# An antibody Fv against a bacterial GIY-YIG domain-containing protein

The starting design is an antibody Fv that sits across the strands of its target, a bacterial GIY-YIG domain-containing protein, and reaches the neighboring helices. All structures and binding effects described here come from calculation, not experiment.

Target sequence: MNYIYILFSNKDKRTYVGSTTDLNRRLSEHQTGKVKATKYRRPLILIYYEKYVSLKEARKREKYLKSSAGRKFIKKNNIVKYNGE

Starting design: VH: EVQLVESGGGLVQPGGSLRLSCAASGFTFSDYYMNWVRQAPGKGLEWVGEIYLSENSYTTHYAESVKGRFTISRDDSKNSLYLQMNSLKTEDTAVYYCARGTDYLLGKDDPEIGLAPWGQGTTVTVSS VL: DIVMTQTPLSLSVTPGQPASISCKSSQSLNLFNGHILLNWVLQKPGQSPQRLIYEASNRASGVPDRFSGSGSGTDFTLKISRVEAEDVGVYYCMQFLGLPTFGQGTKLEIK

Computed backbone of the complex, before any changes:
């Protein structure tokens, strides 16, 4: 199983898109500061995920979600529920 | 009211084909994953497969028992889900349910995840 | 595939008495931010399945409060505090972490 996931950073109010074959292990690595790209962006919240049996389809979807089109999709579908204070 | 209505069940010979339909109403069909689940006579529930959204290129996944023989499709303009069943076997005899899936919506305002609602089911009998 | 194992497979209960059903998964169903990808489904005689409990412990809309779910990780329990005649049917646990799979079902009957 290939998981595509979106994390929300409470520190910088931005998203992170990633992929993994073991969702729980990877989320734990993000939370404990073992992922260089997100270490200084903690705390992180899982807000969305998709499951793909095919690695090819998962890689295609990850690339899309990291693109400007994917950011528009995330915003349009209210995947990030962000309350301004 | 959210409703799902399956149709197209019947009697089929082994090796034959059958197409099931599921008509959806009362919700925005194109926003939800859809699932097929079956139940052989006197047996438990078995997940058959799922189909994602147009945004996911309508990606499908299948249980190993039906992979390569069954194809799930949807027509969002008709609020309809389909199950094309080919190379049918006697072990495919079951009641087939469609169900709406929400297991991916962890950050949405509607937090009740899982398969709900379910249709009434349609019966497929594969026998000579 | 994630294997779901229910015990008992059959349960016969005197009306007004409690009932308890166990479900075990072959791997943890917890996500580290608090979600538990385990549901309970009820199929009453002659009816379609219906969602009973979502995320291990939350009652679906319209489910009576005599139903409660508990557990985490690999061990889950469904309890009925006082069984009524309308509670007869087959109870399934199911998971969403991998491709969905169901337990074998537990048939609840009235003595």
């Amino acid at each position: 199983m290939n998981y595509i996931y979106i994390l929300f950073s409470n520190k910088d109010k931005r998203t992170y898109v990633g992929s993994t074959t073991d969702l729980n292990r990877r989320l734990s690595e993000h939370q404990t500061g073992k992922v260089k790209a997100t270490k200084y962006r903690r705390p992180l919240i899982l807000i969305y995920y998709e499951k793909y049996v095919s690695l090819k389809e998962a890689r295609k979807r990850e690339k899309y979600l990291k693109s400007s089109a994917g950011r528009k999709f995330i915003k349009k579908n209210n995947i990030v529920k962000y309350n301004g204070e | 009211e959210v409703q799902l209505v399956e149709s197209g069940g019947g009697l089929v010979q082994p090796g034959g084909s059958l197409r099931l339909s599921c008509a959806a109403s009362g919700f925005t069909f194109s926003d939800y994953y859809m699932n097929w689940v079956r139940q052989a006579p006197g047996k438990g529930l078995e997940w058959v497969g799922e189909i994602y959204l147009s945004e996911n290129s309508y990606t499908t996944h299948y249980a190993e028992s039906v992979k390569g023989r069954f194809t799930i499709s949807r027509d969002d303009s008709k609020n309809s889900l389909y199950l094309q069943m080919n190379s049918l076997k006697t072990e495919d005899t079951a009641v087939y349910y469609c169900a709406r899936g929400t297991d991916y919506l962890l950050g949405k305002d509607d937090p009740e995840i899982g398969l709900a609602p379910w249709g009434q089911g349609t019966t497929v009998t594969v026998s000579s | 595939d994630i294997v779901m194992t229910q015990t008992p497979l059959s349960l016969s209960v005197t009306p007004g008495q409690p009932a308890s059903i166990s479900c075990k998964s072959s791997q943890s169903l917890n996500l580290f931010n608090g979600h538990i990808l385990l549901n309970w489904v009820l199929q009453k005689p002659g009816q379609s399945p219906q969602r009973l409990i979502y995320e291990a412990s939350n009652r679906a809309s319209g489910v009576p409060d005599r139903f409660s779910g508990s557990g985490s990780g690999t061990d889950f329990t469904l309890k009925i505090s006082r069984v009524e005649a309308e509670d007869v049917g087959v109870y399934y646990c199911m998971q969403f972490l991998g491709l969905p799979t169901f337990g074998q079902g537990t048939k609840l009957e009235i003595k």

Numbering is sequential along each chain, not by an antibody scheme. Heavy-chain CDR-H2 gathers around target Glu50, Lys51 and Tyr52, while CDR-H3 meets target Ile47, Tyr49 and Lys51. Light-chain CDR-L1 lies against the helix bearing target Leu23 and Leu27, and the CDR-L3 backbone hydrogen-bonds to target Tyr3 and Lys51. Each round is compared with the current lead, the best design so far.

## Aromatic residues along the target strand

Round 1: What happens on mutating heavy-chain Tyr33 to Leu?

Prediction: The variant is inferior by the score and is dropped. This CDR-H1 tyrosine only grazes target Glu50, yet with leucine the complex cannot be placed reliably. So faint a contact does not explain the loss, though the ring may support neighboring loops.

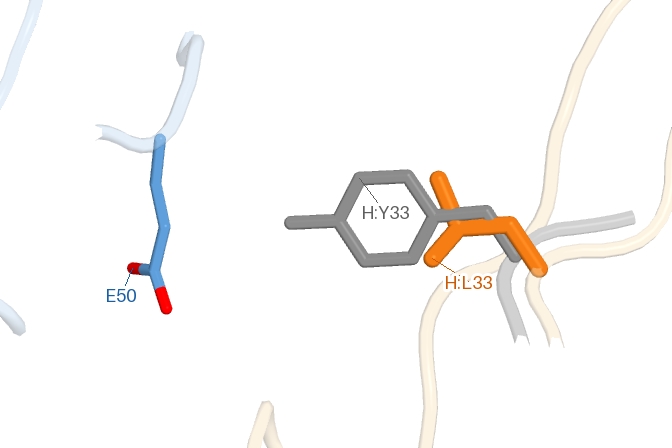
Heavy-chain Tyr33 to Leu beside target Glu50, with the old side chain gray, the new one orange and the target blue. Throughout, dashed lines are the polar contacts of just the one model drawn; a bond that most other predictions lack is treated as absent in the text.

Round 2: Does light-chain Phe96 to Tyr make a difference?

Prediction: The two designs are about level by the score, so phenylalanine stays. Either residue bonds to target Lys51 through its CDR-L3 backbone, which may be why an added hydroxyl matters little. Light-chain Leu31 gains packing against target Tyr49, without evident benefit.

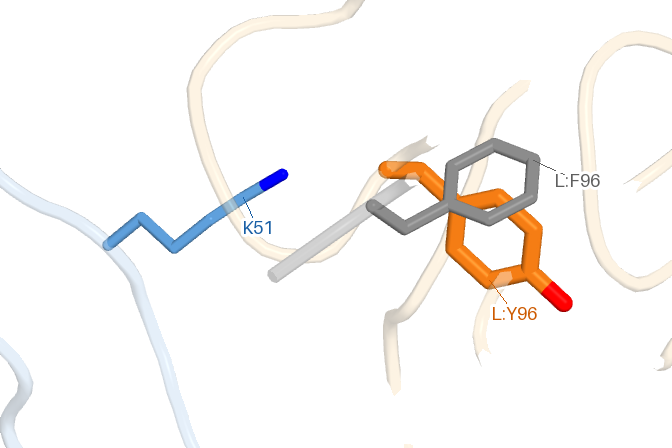
Light-chain Phe96 to Tyr beside target Lys51.

Round 3: How do heavy-chain Tyr52 to Lys, Tyr104 to Pro and Leu106 to Pro fare together?

Prediction: By the score they are far inferior, and none is kept. Originally, heavy-chain Tyr52 bonds to the backbone of target Lys51 and rests against target Lys51 and Tyr52. Heavy-chain Tyr104 skims target Tyr48 and Tyr49, and heavy-chain Leu106 leans on the latter. The variant has no dependable pose; the lost rings or a proline-constrained CDR-H3 could be responsible.

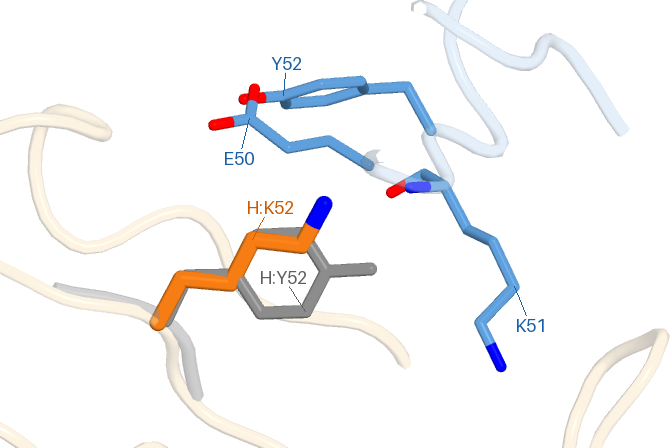
Heavy-chain Tyr52 to Lys, overlaid on the earlier pose, with target Glu50, Lys51 and Tyr52.

## The flanking helices and CDR-H3

Round 4: What comes of heavy-chain Glu55 to Leu with light-chain Asn30 to Tyr and Leu31 to Asn?

Prediction: This set is greatly inferior by the score and is discarded. In the current lead, heavy-chain Glu55 touches target Phe73 and bonds through its backbone to target Arg61. The light-chain Asn30 backbone bonds to target Asn24, and light-chain Leu31 meets target Leu23. The variant's placement is uncertain, and no single mutation can be blamed.

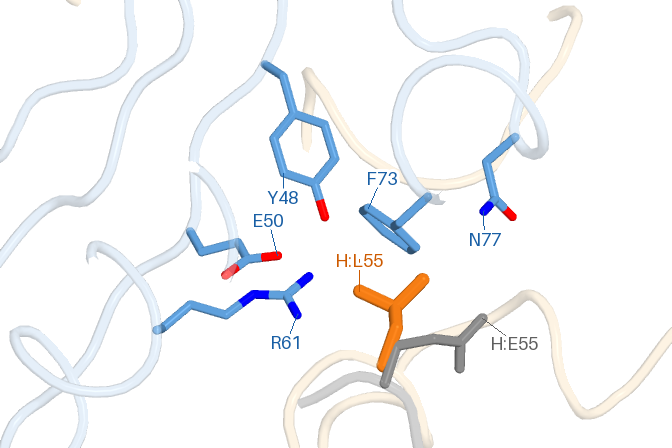
Heavy-chain Glu55 to Leu, overlaid on the earlier pose, near target Glu50, Arg61 and Phe73.

Round 5: What does heavy-chain Tyr104 to Ser do?

Prediction: Serine is superior by the score and joins the current lead. The tyrosine only brushes target Tyr48 and Tyr49, whereas serine settles against target Tyr48. A smaller side chain may let CDR-H3 fit the strand more closely.

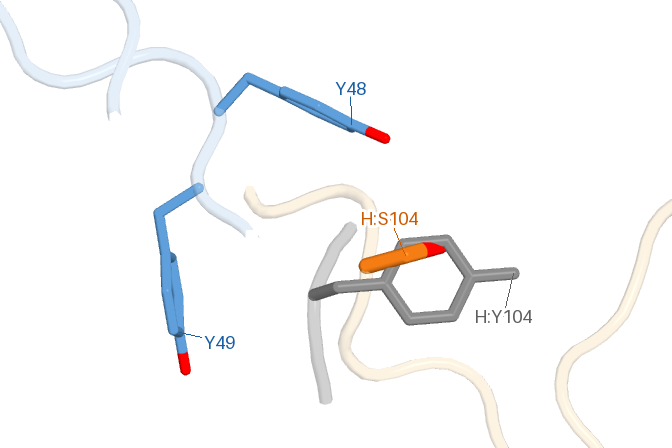
Heavy-chain Tyr104 to Ser beside target Tyr48 and Tyr49.

Round 6: What about heavy-chain Glu55 to Ile with light-chain Leu31 to His and Phe32 to Tyr?

Prediction: The result is far inferior by the score, leaving the current lead unchanged. Beforehand, heavy-chain Glu55 meets target Arg61 and Phe73, while light-chain Leu31 and Phe32 cover target Leu23, Leu27, Ser28 and Gln31. No trustworthy pose emerges afterward. Added polarity may suit those target leucines poorly, but the heavy-chain mutation could matter just as much.

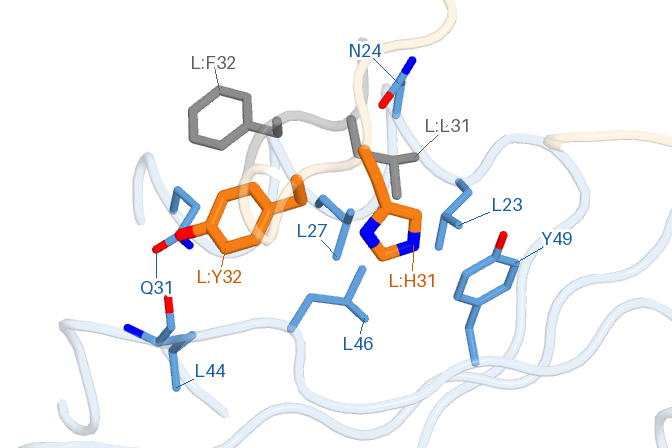
Light-chain Phe32 to Tyr and Leu31 to His, overlaid on the earlier pose, near target Leu23, Asn24, Leu27 and Gln31.

## Around target Tyr52

Round 7: How does heavy-chain Asn56 to Ile do alongside light-chain Ser28 to Phe and Leu99 to Ile?

Prediction: Inferior by the score, and by a wide margin, the combination is set aside. Heavy-chain Asn56 hydrogen-bonds to target Glu50 and Tyr52, light-chain Leu99 contacts target Met1 and Val53, and light-chain Ser28 has no lasting contact. The new contacts are unresolved. An isoleucine side chain cannot make asparagine's hydrogen bonds, which is one possible cause.

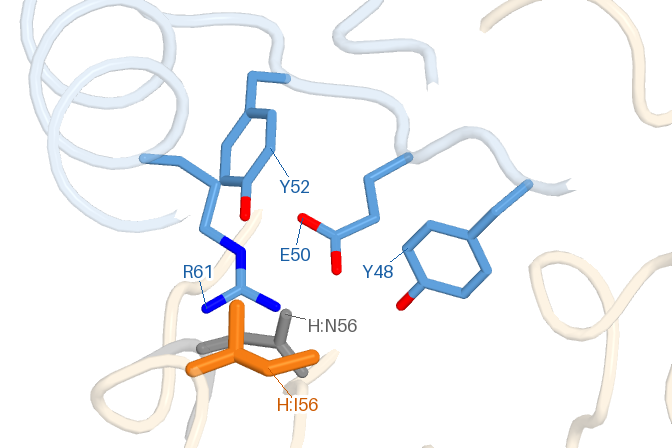
Heavy-chain Asn56 to Ile among target Tyr48, Glu50, Tyr52 and Arg61.

Round 8: What is the effect of heavy-chain Tyr52 to His?

Prediction: Histidine is inferior by the score, so tyrosine remains. The bond to the target Lys51 backbone and the packing against target Lys51 and Tyr52 dwindle to a glancing touch on that lysine. The shorter side chain probably lacks the reach.

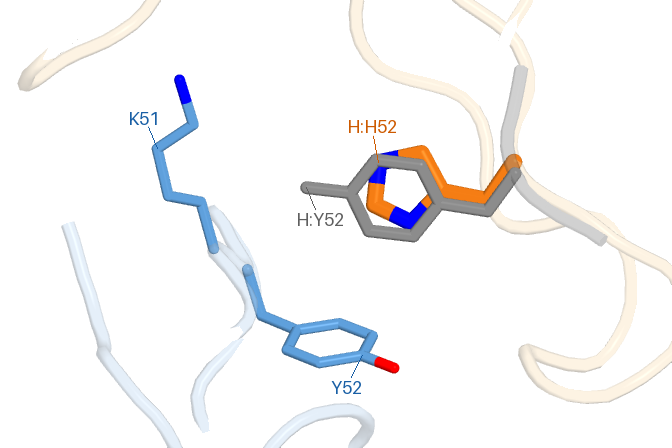
Heavy-chain Tyr52 to His beside target Lys51 and Tyr52.

## The strand from target Ile45 to Tyr52

Round 9: What follows from heavy-chain Leu105 to Phe with light-chain Asn33 to Gln and Phe96 to Leu?

Prediction: Together they are superior by the score, and all are carried forward. Heavy-chain position 105 shifts its packing from target Tyr48 to Tyr49. Light-chain Gln33 retains asparagine's packing and hydrogen bond at target Leu46 and, being longer, also reaches target Ile45. Light-chain Leu96 preserves the backbone bond to target Lys51. Light-chain Leu31 and Phe32 also gain contact with target Tyr49 and Leu46, respectively. Broader packing may explain the gain, though this round cannot divide the credit.

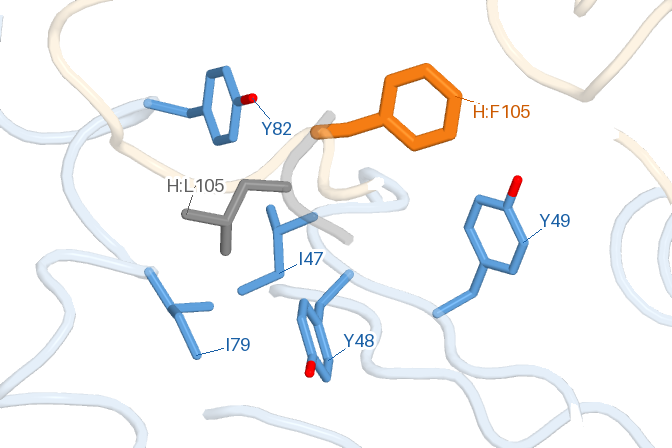
Heavy-chain Leu105 to Phe near target Ile47, Tyr48, Tyr49 and Ile79.

Round 10: Where do light-chain Gln33 to Asn and Leu96 to Ser leave the design?

Prediction: It is inferior by the score, and neither mutation is adopted. Light-chain Asn33 still touches target Leu46 but loses the bond to its backbone and the contact with target Ile45. Light-chain Ser96 keeps its backbone bond to target Lys51. The packing that light-chain Leu31 and Phe32 gained in round 9 disappears, as does a bond from heavy-chain Ser57 to target Lys60. New contacts with target Ser28 and Tyr3 apparently do not compensate.

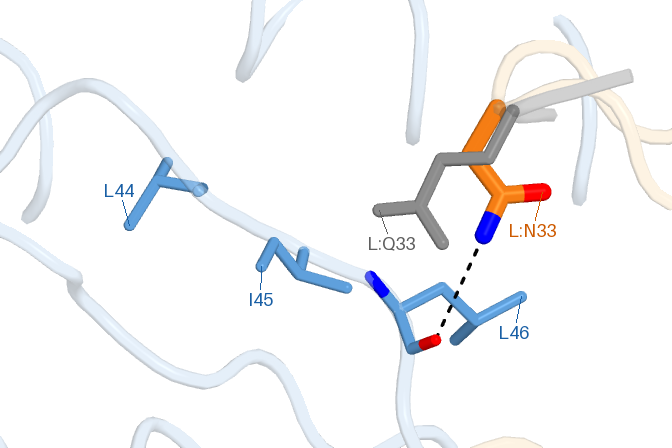
Light-chain Gln33 to Asn beside target Leu44, Ile45 and Leu46.

Round 11: How does heavy-chain Tyr52 to Asp compare?

Prediction: By the score, aspartate is far inferior and is rejected. Tyrosine's hold on target Lys51 and Tyr52 gives way to a complex with no reliable arrangement. A short, charged side chain probably replaces neither the ring's packing nor its hydrogen bond.

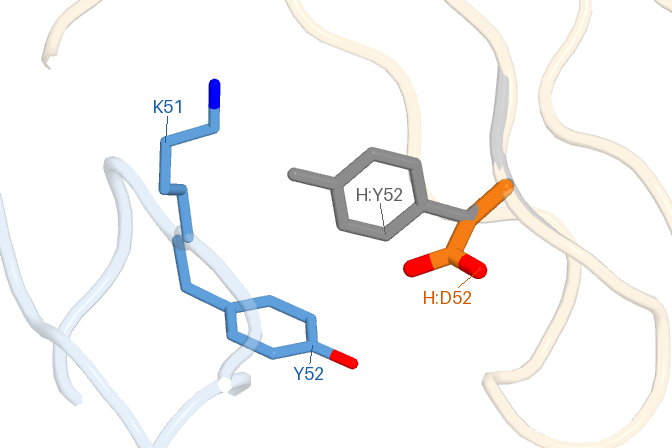
Heavy-chain Tyr52 to Asp, overlaid on the earlier pose, with target Lys51 and Tyr52.

Round 12: What does heavy-chain Leu106 to Pro do by itself?

Prediction: It leaves the design inferior by the score, so leucine stays. In the current lead, leucine nestles against target Ile47; proline merely skims target Asn78 and Lys81. Heavy-chain Phe105 gains contact with target Leu46, but the light-chain Phe32 backbone loses its bond to target Asn24. Proline's rigid ring may redirect CDR-H3 and shift the wider interface.

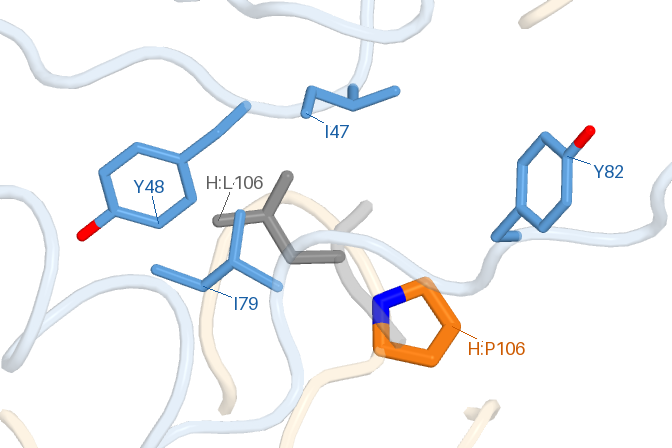
Heavy-chain Leu106 to Pro among target Ile47, Tyr48, Ile79 and Tyr82.

Round 13: And light-chain Gln33 to Asn alone?

Prediction: Asparagine is inferior by the score, and glutamine is retained. Packing at target Leu46 survives, but the bond to its backbone and the contact with target Ile45 go. Light-chain Phe32 trades target Leu46 for Ser28. Glutamine's extra length seems useful in this setting, and this mutation could account for the loss in round 10.

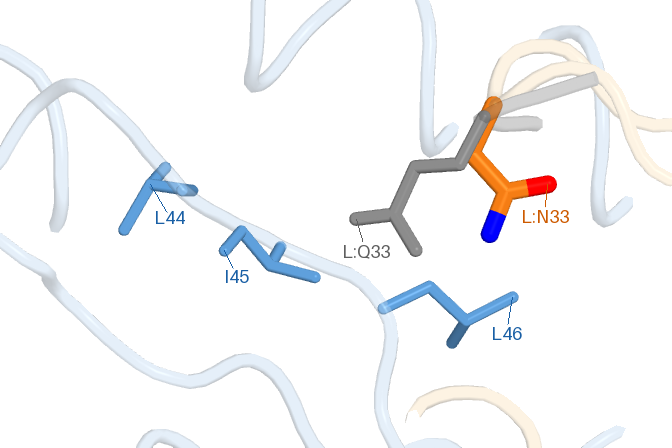
Light-chain Gln33 to Asn with target Leu44, Ile45 and Leu46.

## The loops around target Lys51

Round 14: What results from heavy-chain Leu106 to Pro with light-chain Leu97 to Asp and Gly98 to Ala?

Prediction: The variant is greatly inferior by the score and goes no further. In the current lead, heavy-chain Leu106 contacts target Ile47, and the light-chain Leu97 and Gly98 backbones bond to target Tyr3 and Lys51, respectively. The variant cannot be positioned with confidence. Proline is unfavorable alone, and the larger loss suggests a further cost from the light-chain pair.

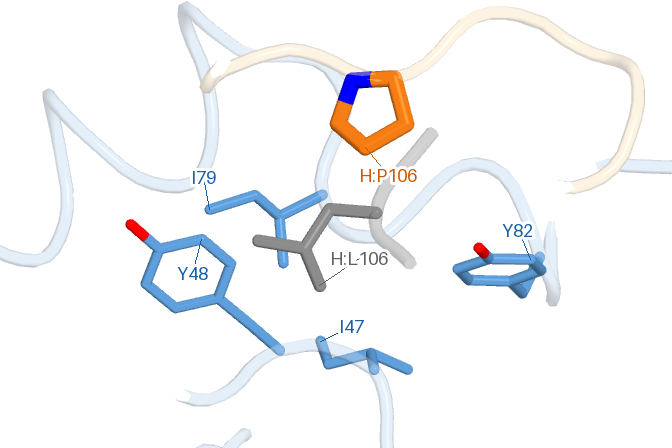
Heavy-chain Leu106 to Pro, overlaid on the earlier pose, with target Ile47, Tyr48, Ile79 and Tyr82.

Round 15: How does heavy-chain Asp103 to Pro combine with light-chain Gly98 to Ala?

Prediction: The pair is superior by the score and enters the current lead. Heavy-chain position 103 gives up a salt bridge with target Lys51 for a faint touch on target Tyr48, while light-chain Ala98 keeps the backbone bond to that lysine. Heavy-chain Ser104 moves from target Tyr48 to Tyr49, and heavy-chain Gly107 regains a backbone-to-backbone bond with target Ile47. A better-seated CDR-H3 may outweigh the lost charge pairing, but neither mutation is tested alone.

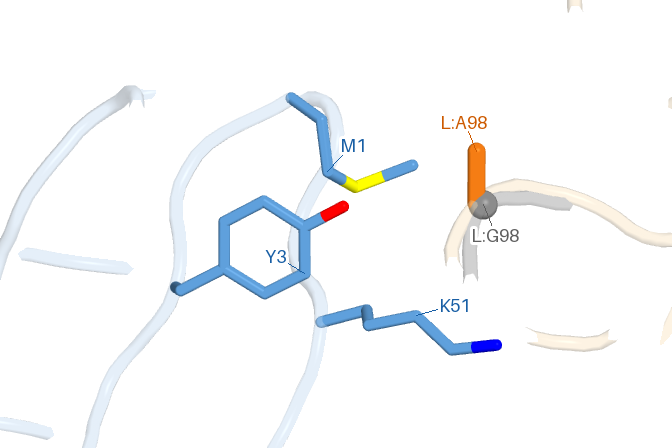
Light-chain Gly98 to Ala beside target Met1, Tyr3 and Lys51.

Round 16: What happens with heavy-chain Tyr52 to Phe?

Prediction: Phenylalanine is far inferior by the score, so tyrosine is kept. The ring still lies against target Lys51 and Tyr52, but the bond to the lysine's backbone vanishes, and light-chain Phe32 loses contact with target Leu46. This points to the hydroxyl as important, although the contacts do not explain why histidine costs less in an earlier lead.

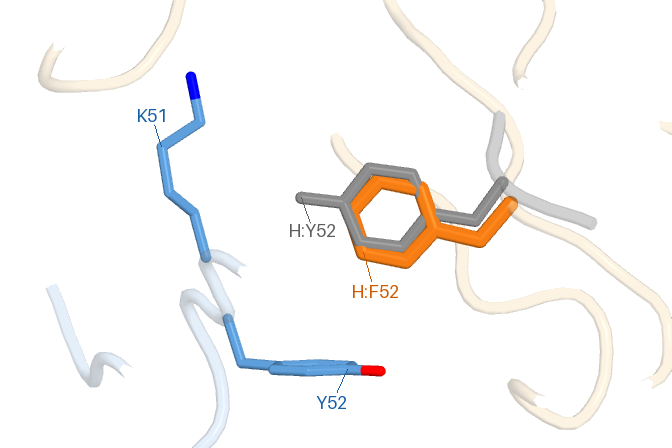
Heavy-chain Tyr52 to Phe beside target Lys51 and Tyr52.

## The whole interface

The best design comes from round 15 and is far superior to the start by the score, with a confidently predicted interface. It carries heavy-chain Asp103 to Pro, Tyr104 to Ser and Leu105 to Phe, plus light-chain Asn33 to Gln, Phe96 to Leu and Gly98 to Ala.

Final design: VH: EVQLVESGGGLVQPGGSLRLSCAASGFTFSDYYMNWVRQAPGKGLEWVGEIYLSENSYTTHYAESVKGRFTISRDDSKNSLYLQMNSLKTEDTAVYYCARGTPSFLGKDDPEIGLAPWGQGTTVTVSS VL: DIVMTQTPLSLSVTPGQPASISCKSSQSLNLFQGHILLNWVLQKPGQSPQRLIYEASNRASGVPDRFSGSGSGTDFTLKISRVEAEDVGVYYCMQLLALPTFGQGTKLEIK

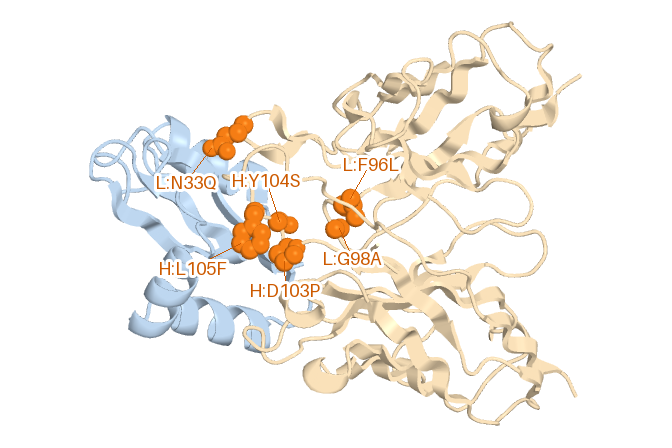
The final complex, with the target pale blue, the binder pale orange and side chains that differ from the start as orange spheres.

The predictions favor a binder that follows the target strand from Ile45 to Tyr52, combining close packing with hydrogen bonds to its backbone. They prefer heavy-chain Tyr52, with both ring and hydroxyl, at one end and the long amide of light-chain Gln33 at the other. Between these, they favor a small heavy-chain Ser104 and a hydrophobic heavy-chain Leu106, whose backbone finally pairs with target Ile47. In the final model, heavy-chain Phe105 covers target Tyr48, Asn77 and Ile79, though its own contribution is untested. Light-chain position 96 bonds through its backbone and appears more tolerant, and the salt bridge to target Lys51 is not essential.

The predictions argue against replacing heavy-chain Tyr52, shortening light-chain Gln33, or putting leucine at heavy-chain position 33 or proline at heavy-chain position 106. On the weaker evidence of combined mutations, they also favor keeping polar heavy-chain Glu55 and Asn56, and hydrophobic light-chain Leu31 and Phe32 against the target helix.